# A minibinder for a Paramecium cyclin-domain protein

The target was a cyclin N-terminal domain-containing protein from Paramecium, possibly represented here by a single domain. Its binding site spanned helices and loops, mixing hydrophobic side chains with polar and charged ones.

Target sequence: MKGGAAVQQIVVIDKIQILLNKIFAYSNLAESKGQGICPNIFIRQQDIIENLVILQRMGVNDEIFVMGLFLVDRLTAKNKFYLNRRNIYNLLMTAIILSLKMYDDNQIVQNIYPIIFETNREVLNKMEKKFLKLIQYQLYVKTEDFFNYRARLLKLKE

Starting binder, 78 residues: SIKEYQKAVAEAAKEAFGDDKDAQNAAFAESLMLGLDPEEEGFEEVLELYKEKGSSKSGSSDIDSEELQEIYEEYLKR

Modelled complex:
């Protein structure tokens, strides 16, 4: 067969691409006057997608990506906090790390730290601690809620 | 790129907080989570607001949801 398991993993990342399209379009409308000043700082959607593919190849599965997205949505819902092109990467990666620590092997976390951040571990720990506090330590996701969210994610169309 | 953005924010946090490594790291982490642009004028205003709240006697690096929203809304109004 033509590698059906690998195709399934790509499907979640494709849906993340759709979400990024919406986030970047919304951010561009809000920031249109300043976008051309610092092209070196411009974060492309593809840069984020490429890092997710690397994490997938290192063993982060689709369920962890979905859980990461769920937790980011929880954070923004609890804080009336809007995603933008500059914060989505760091928020999603922090949520993925927390998901790995809770539902998977911390060995994978140690392997991905140098890939996702080129900064010291103390900054990463502060981001994780702040993320936890912003979601009031509500890391548990009820099985029914997880699968309903996953189903809605997989039905996304642009 | 992502790496260039993270570096720019780190440099801005280092400039704002100098030798206070804990404050520098906290500001760096908060800026990444808010998605601040260190090249925009409002960046320094958000750091000043964070610095003011962080130096209080209740002074943990913890910002509750109302403070975070206040900081974020102030940034967006620019």
């Amino acid at each position: 067969m033509k590698g059906g398991a690998a195709v399934q993993q790509i499907v979640v990342i494709d849906k993340i691409q759709i979400l990024l399209n919406k986030i970047f379009a919304y951010s561009n409308l809000a920031e249109s006057k300043g976008q051309g000043i610092c092209p070196n700082i411009f974060i492309r959607q593809q840069d984020i997608i490429e890092n997710l593919v690397i994490l997938q190849r290192m063993g982060v599965n689709d369920e962890i990506f979905v859980m990461g997205l769920f937790l980011v949505d929880r954070l923004t819902a609890k804080n009336k906090f809007y995603l933008n092109r500059r914060n989505i990467y760091n928020l999603l990666m922090t949520a993925i790390i927390l998901s790995l620590k809770m539902y998977d092997d911390n060995q994978i976390v140690q392997n991905i730290y140098p890939i996702i951040f080129e900064t010291n571990r103390e900054v990463l720990n502060k981001m994780e601690k702040k993320f936890l506090k912003l979601i009031q330590y509500q890391l548990y996701v009820k099985t029914e809620d997880f699968f309903n969210y996953r189903a809605r994610l997989l039905k996304l169309k642009e | 790129s992502i790496k260039e953005y993270q570096k720019a924010v780190a440099e801005a946090a280092k400039e704002a907080f100098g030798d206070d490594k804990d404050a520098q790291n906290a500001a760096f982490a908060e800026s990444l989570m808010l998605g601040l642009d260190p090249e925009e004028e409002g960046f320094e205003e958000v750091l000043e607001l964070y610095k003011e709240k962080g130096s209080s006697k209740s002074g943990s690096s913890d910002i509750d949801s109302e403070e975070l929203q206040e900081i974020y809304e102030e940034y967006l109004k620019r």

All structures and outcomes described here were computed, and none was measured experimentally. Each trial edited the best design so far and was compared with it.

## Helix 4 and the middle of helix 2

The first trial changed binder serine 65 to tyrosine, at a helix 4 position without a lasting target contact. For this variant, predicted binding deteriorated, and the edit was dropped. The tyrosine lay against target Lys130 and Leu134, so the ring may have crowded that surface more than it complemented it.

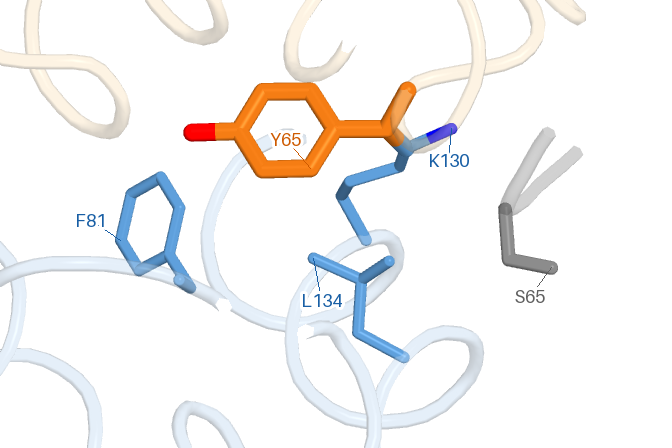
Serine 65 to tyrosine near target Phe81, Lys130 and Leu134, with the old binder laid onto the new pose (old side chain gray, new orange, target blue). Here and below, any dashes link polar atoms that lie close in one sampled model; only those that persist from model to model count as bonds in the text.

The second trial changed leucine 76 to glutamate, farther along helix 4 and also out of steady contact. With this edit present, the binder's hold was predicted to tighten, and it was carried forward. The glutamate found no partner either, so contacts did not explain the gain, although a charged group may have suited the solvent better.

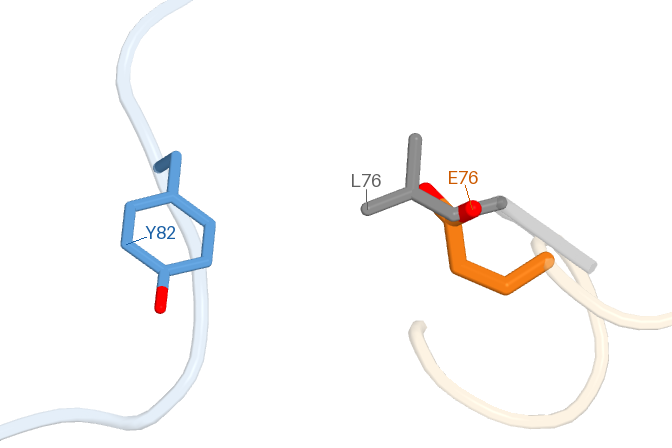
Leucine 76 to glutamate, with target Tyr82.

The third trial changed phenylalanine 28 to glutamate in helix 2, where the ring had rested on target Thr119 and Val123. The model indicated a stronger interface, and the edit was kept. The glutamate still met Val123, while binder Lys3 gained a hydrogen bond to the target's Ile115 backbone and binder Asn25 another to target Asn120. A slimmer, polar side chain perhaps let these groups settle together.

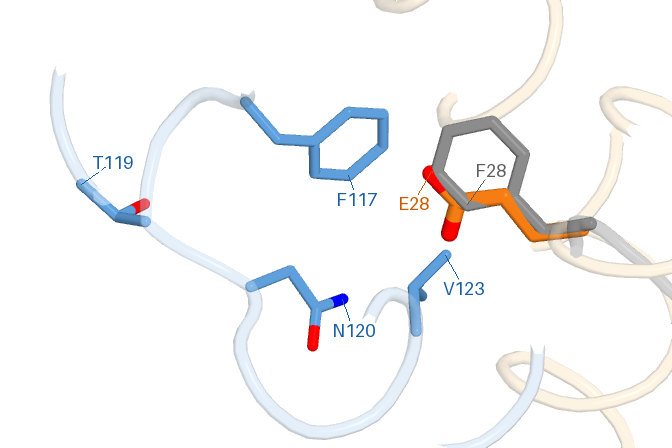
Phenylalanine 28 to glutamate, with target Phe117, Thr119, Asn120 and Val123.

## Helix 1 and the periphery

The fourth trial combined isoleucine 2 to alanine, aspartate 64 to asparagine and tyrosine 75 to valine. The helix 1 isoleucine had touched target Asp47, Ile48 and Tyr89, the helix 4 tyrosine target Leu139, and the loop aspartate nothing consistently. Predicted binding deteriorated sharply, and the set was discarded. None of the replacements held a contact, the binder shifted, and its Leu32 left target Phe117. Lost hydrophobic surface was a plausible cause, but no single edit could be blamed.

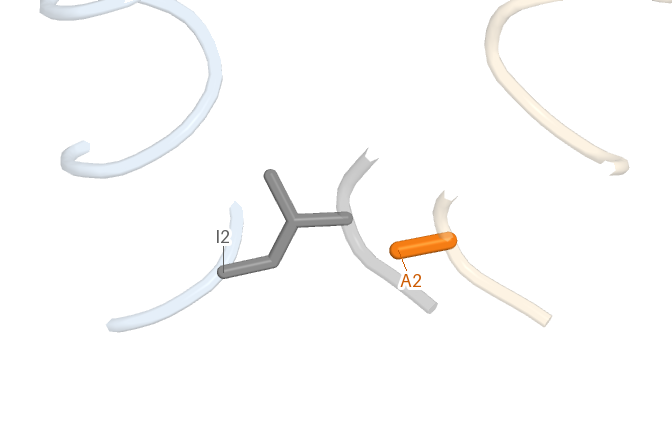
Isoleucine 2 to alanine, with the old binder laid onto the new pose and no target residue close enough to draw.

The fifth trial changed lysine 21 to tyrosine in helix 2, where the lysine had no regular target partner. The binder's hold was predicted to loosen greatly, so lysine stayed. The variant could not be placed reliably on the target, a result the earlier contacts did not explain.

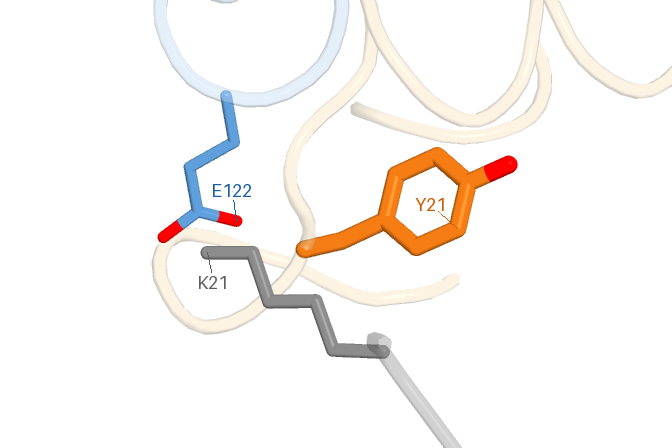
Lysine 21 to tyrosine, laid onto the earlier pose near target Glu122.

The sixth trial changed glutamate 67 to aspartate, at a helix 4 position that did not engage the target. The model left the interface about as strong as before, and the edit was not adopted. The shorter acid likewise stayed out of contact, which probably made the exchange harmless. Elsewhere, binder Gln69 reached target Lys80, and binder Lys3 lost its bond to target Ile115.

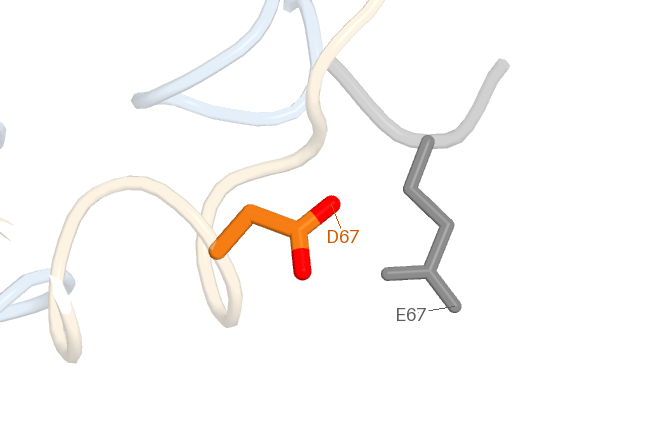
Glutamate 67 to aspartate, with the old binder laid onto the new pose and no target residue within drawing range.

The seventh trial combined tyrosine 5 to serine, alanine 29 to valine and arginine 78 to glutamate. The helix 1 tyrosine had covered target Ile41, Ile43 and Arg86, the helix 2 alanine had met target Lys126 and Met127, and the terminal arginine had grazed target Met102. Predicted binding fell steeply, and all were rejected. No dependable binding arrangement emerged. Removing the ring or crowding the alanine's space could have been responsible, but the edits were not separated.

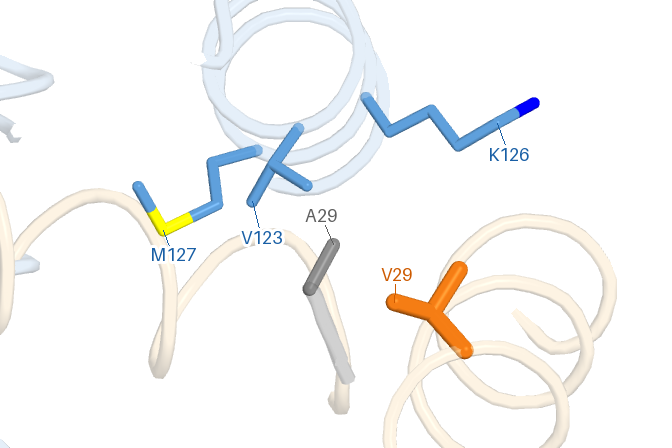
Alanine 29 to valine, laid onto the earlier pose with target Val123, Lys126 and Met127.

## The helix 2 face

The eighth trial combined asparagine 25 to threonine, glutamate 30 to tyrosine and glutamate 67 to aspartate. The asparagine had hydrogen-bonded to target Asn120 and touched Val123 and Lys126. Binder Glu30 had formed a salt bridge with target Lys130, while binder Glu67 had no partner. With these edits present, the predicted hold tightened, and all were carried forward.

The threonine sat against target Glu122 and Val123, and the tyrosine along target Lys126 and Lys130, whose long hydrocarbon stems can support a ring. Binder Asp22 and Ala26 lost contact with Lys126. Since the position 67 edit had been neutral alone, the gain probably came from one or both helix 2 edits.

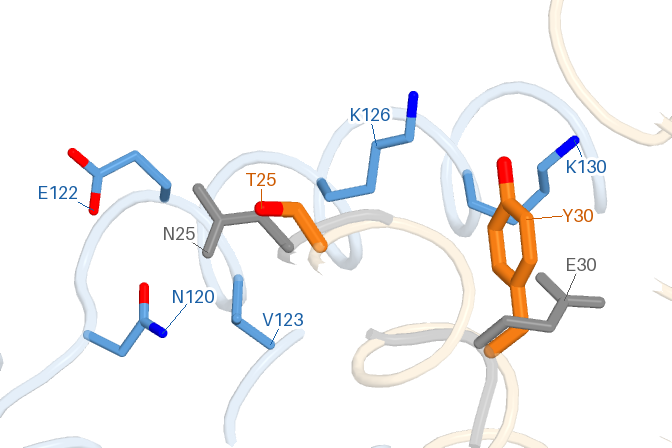
Asparagine 25 to threonine and glutamate 30 to tyrosine, with target Asn120, Glu122, Val123, Lys126 and Lys130.

The ninth trial combined glutamate 28 to leucine, leucine 34 to proline and glutamate 73 to arginine. Binder Glu28 had touched target Val123, and binder Glu73 had brushed target Lys80. Binder Leu34, ending helix 2, had leaned on target Phe81 and made a backbone hydrogen bond to target Asn84. The model indicated a much weaker interface, and the set was dropped. The binder's placement became uncertain, possibly because proline, which restricts the backbone and lacks an amide hydrogen, distorted the helix end.

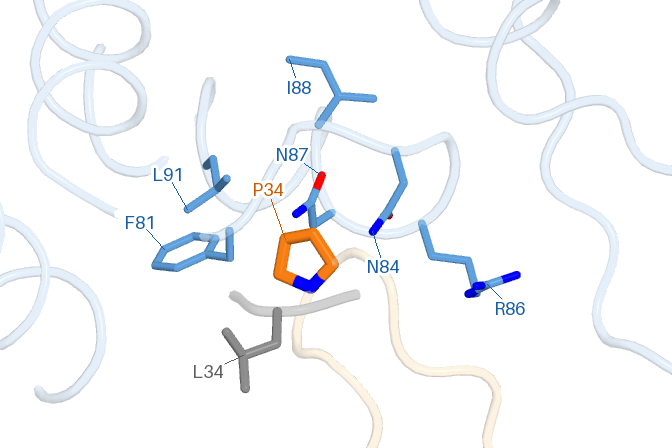
Leucine 34 to proline, laid onto the earlier pose with target Phe81, Asn84, Arg86 and Asn87.

The tenth trial repeated glutamate 28 to leucine and leucine 34 to proline, adding threonine 25 to aspartate at the contact with target Glu122 and Val123. Predicted binding again deteriorated severely, and nothing was kept. No reliable complex emerged. The shared proline remained a suspect, though never isolated, and the aspartate might also have repelled Glu122.

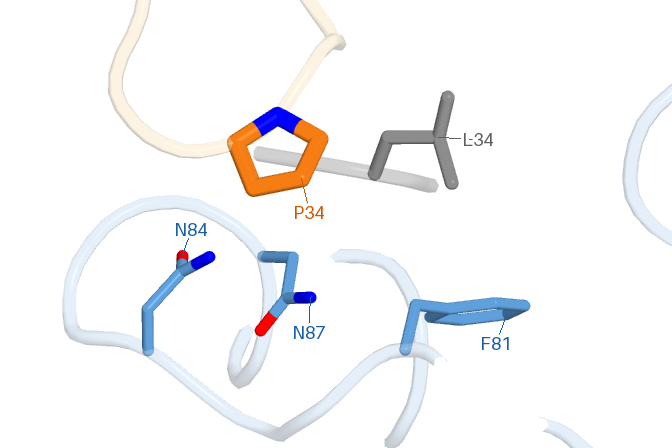
Leucine 34 to proline, laid onto the earlier pose with target Phe81, Asn84 and Asn87.

The eleventh trial combined tyrosine 30 to phenylalanine, serine 65 to asparagine and tyrosine 75 to methionine. Binder Tyr30 had lain along target Lys126 and Lys130, the serine had skimmed target Asn79 and Leu134, and binder Tyr75 had grazed target Arg86. The hold was predicted to loosen, and the edits were set aside. The phenylalanine and methionine made no lasting contacts, while the asparagine only brushed target Lys78, Asn79, Leu134 and Gln136. Losing the ring's contact with the lysines may have contributed.

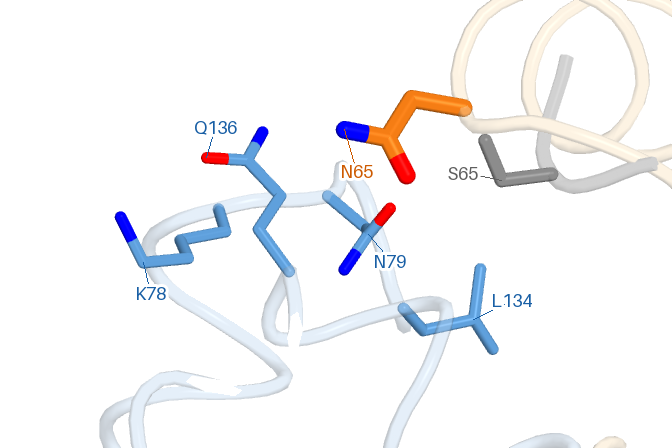
Serine 65 to asparagine, with target Lys78, Asn79, Leu134 and Gln136.

## Around target Phe81 and Lys130

The twelfth trial changed tyrosine 72 to valine in helix 4, where the ring had met target Phe81. The modelled interface weakened greatly, so tyrosine stayed. The variant had no trustworthy placement, suggesting that a short, branched side chain could not replace the aromatic pairing.

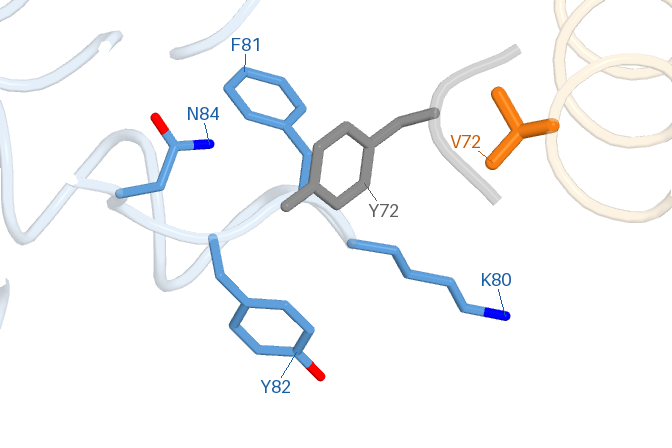
Tyrosine 72 to valine, laid onto the earlier pose with target Lys80, Phe81, Tyr82 and Asn84.

The thirteenth trial changed tyrosine 30 to phenylalanine alone, removing the hydroxyl from the ring beside target Lys126 and Lys130. Predicted binding deteriorated, and the edit was rejected. The ring disengaged and binder Ile63 lost its backbone hydrogen bond to Lys130, although other contacts appeared, including binder Asp22's salt bridge with Lys126. The hydroxyl apparently helped seat the ring among these charged groups.

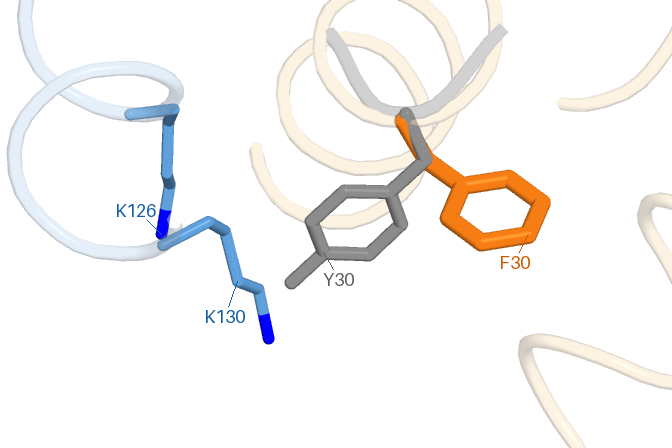
Tyrosine 30 to phenylalanine, with target Lys126 and Lys130.

The fourteenth trial changed glutamine 69 to tyrosine in helix 4. The glutamine had touched target Asn79 and Lys80, hydrogen-bonding to the former. The predicted hold stayed about the same, and glutamine was retained. The tyrosine kept only the Lys80 contact, where its broader surface perhaps offset the lost bond.

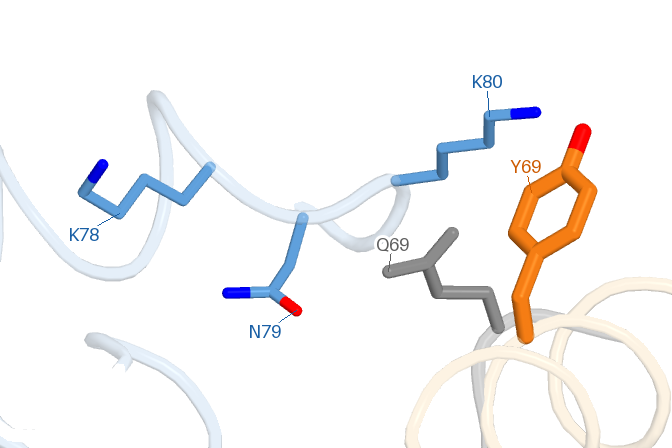
Glutamine 69 to tyrosine, with target Lys78, Asn79 and Lys80.

## The amino terminus, central loop and helix 4

The fifteenth trial changed isoleucine 2 to alanine alone, at the contact with target Asp47, Ile48 and Tyr89. The model indicated a weaker interface, so isoleucine stayed. Alanine reached only Tyr89. Binder Lys3 and Gln6 gained hydrogen bonds to the target backbone, but binder residues 32 to 34 lost contacts, suggesting that the larger side chain helped position more than its own helix.

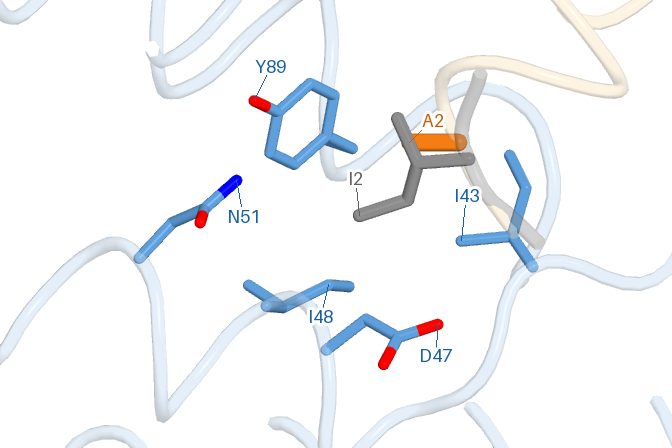
Isoleucine 2 to alanine, with target Ile43, Asp47, Ile48, Asn51 and Tyr89.

The sixteenth trial changed glycine 35 to tyrosine in the loop after helix 2, where the backbone had hydrogen-bonded to target Arg86. Predicted binding deteriorated drastically, and glycine was kept. The model found no convincing fit, perhaps because this turn needed glycine's flexibility or had no room for a ring.

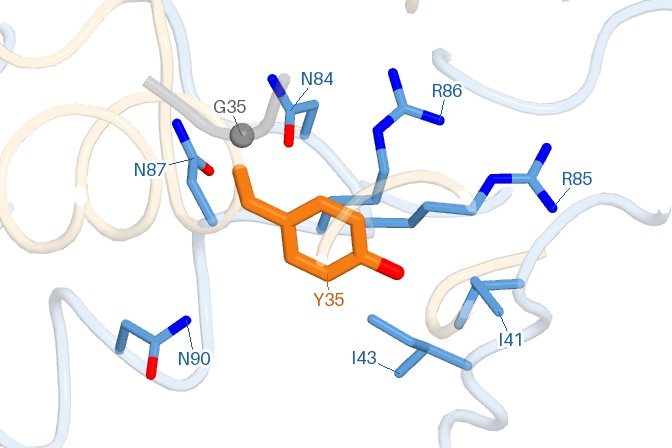
Glycine 35 to tyrosine, laid onto the earlier pose with target Ile41, Asn84, Arg86 and Asn87.

The seventeenth trial changed leucine 68 to aspartate in helix 4, where the leucine had rested on target Lys130 and Leu134. The hold was predicted to loosen, and the edit was dropped. The binder shifted, bringing the aspartate against target Lys129 and into a hydrogen bond with target Tyr137. Binder Asp37 and Ile63 lost their contacts with target Arg86 and Lys130, respectively. A charge probably suited the leucine's nonpolar resting place poorly.

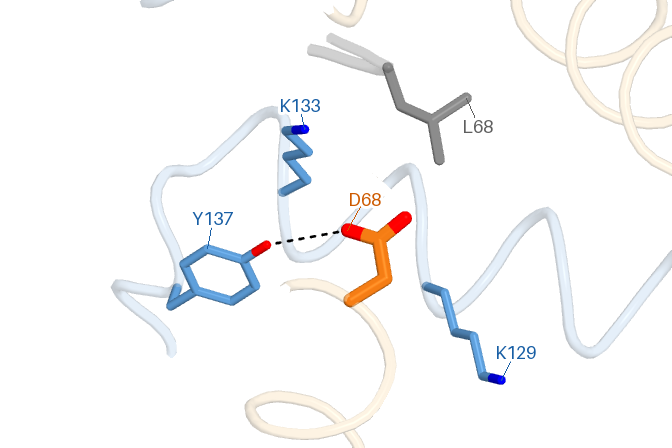
Leucine 68 to aspartate near target Lys129, Lys133 and Tyr137, with the old binder laid onto the new pose.

## The whole interface

The best design overall came from the eighth trial and was predicted to bind far better than the start. It carried asparagine 25 to threonine, phenylalanine 28 to glutamate, glutamate 30 to tyrosine, glutamate 67 to aspartate and leucine 76 to glutamate.

Final sequence: SIKEYQKAVAEAAKEAFGDDKDAQTAAEAYSLMLGLDPEEEGFEEVLELYKEKGSSKSGSSDIDSEDLQEIYEEYEKR

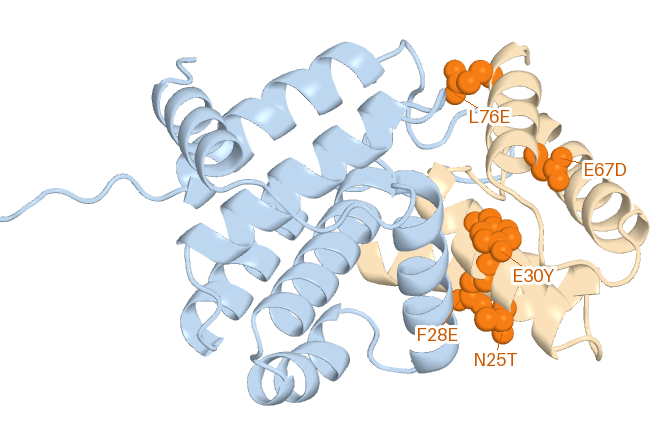
The final complex, with the target pale blue, the binder pale orange and the side chains that differ from the start as orange spheres.

The predictions favored large aliphatic side chains at binder position 2, against target Ile48 and Tyr89, and at position 68, against target Leu134. They favored tyrosine at position 72, beside target Phe81, and at position 30, along target Lys126 and Lys130. Glutamate was preferred to the original hydrophobic residues at positions 28 and 76. Binder Leu32 and Met33, never edited, supplied hydrophobic contact around target Met127, while the backbone from Met33 to Gly35 bonded to target Asn84, Arg86 and Asn87.

The predictions argued against shrinking binder positions 2 or 72, removing the hydroxyl at 30, placing aspartate at 68, or introducing tyrosine at 21, 35 or 65. Less certainly, because it appeared only alongside other edits, they also argued against proline at 34.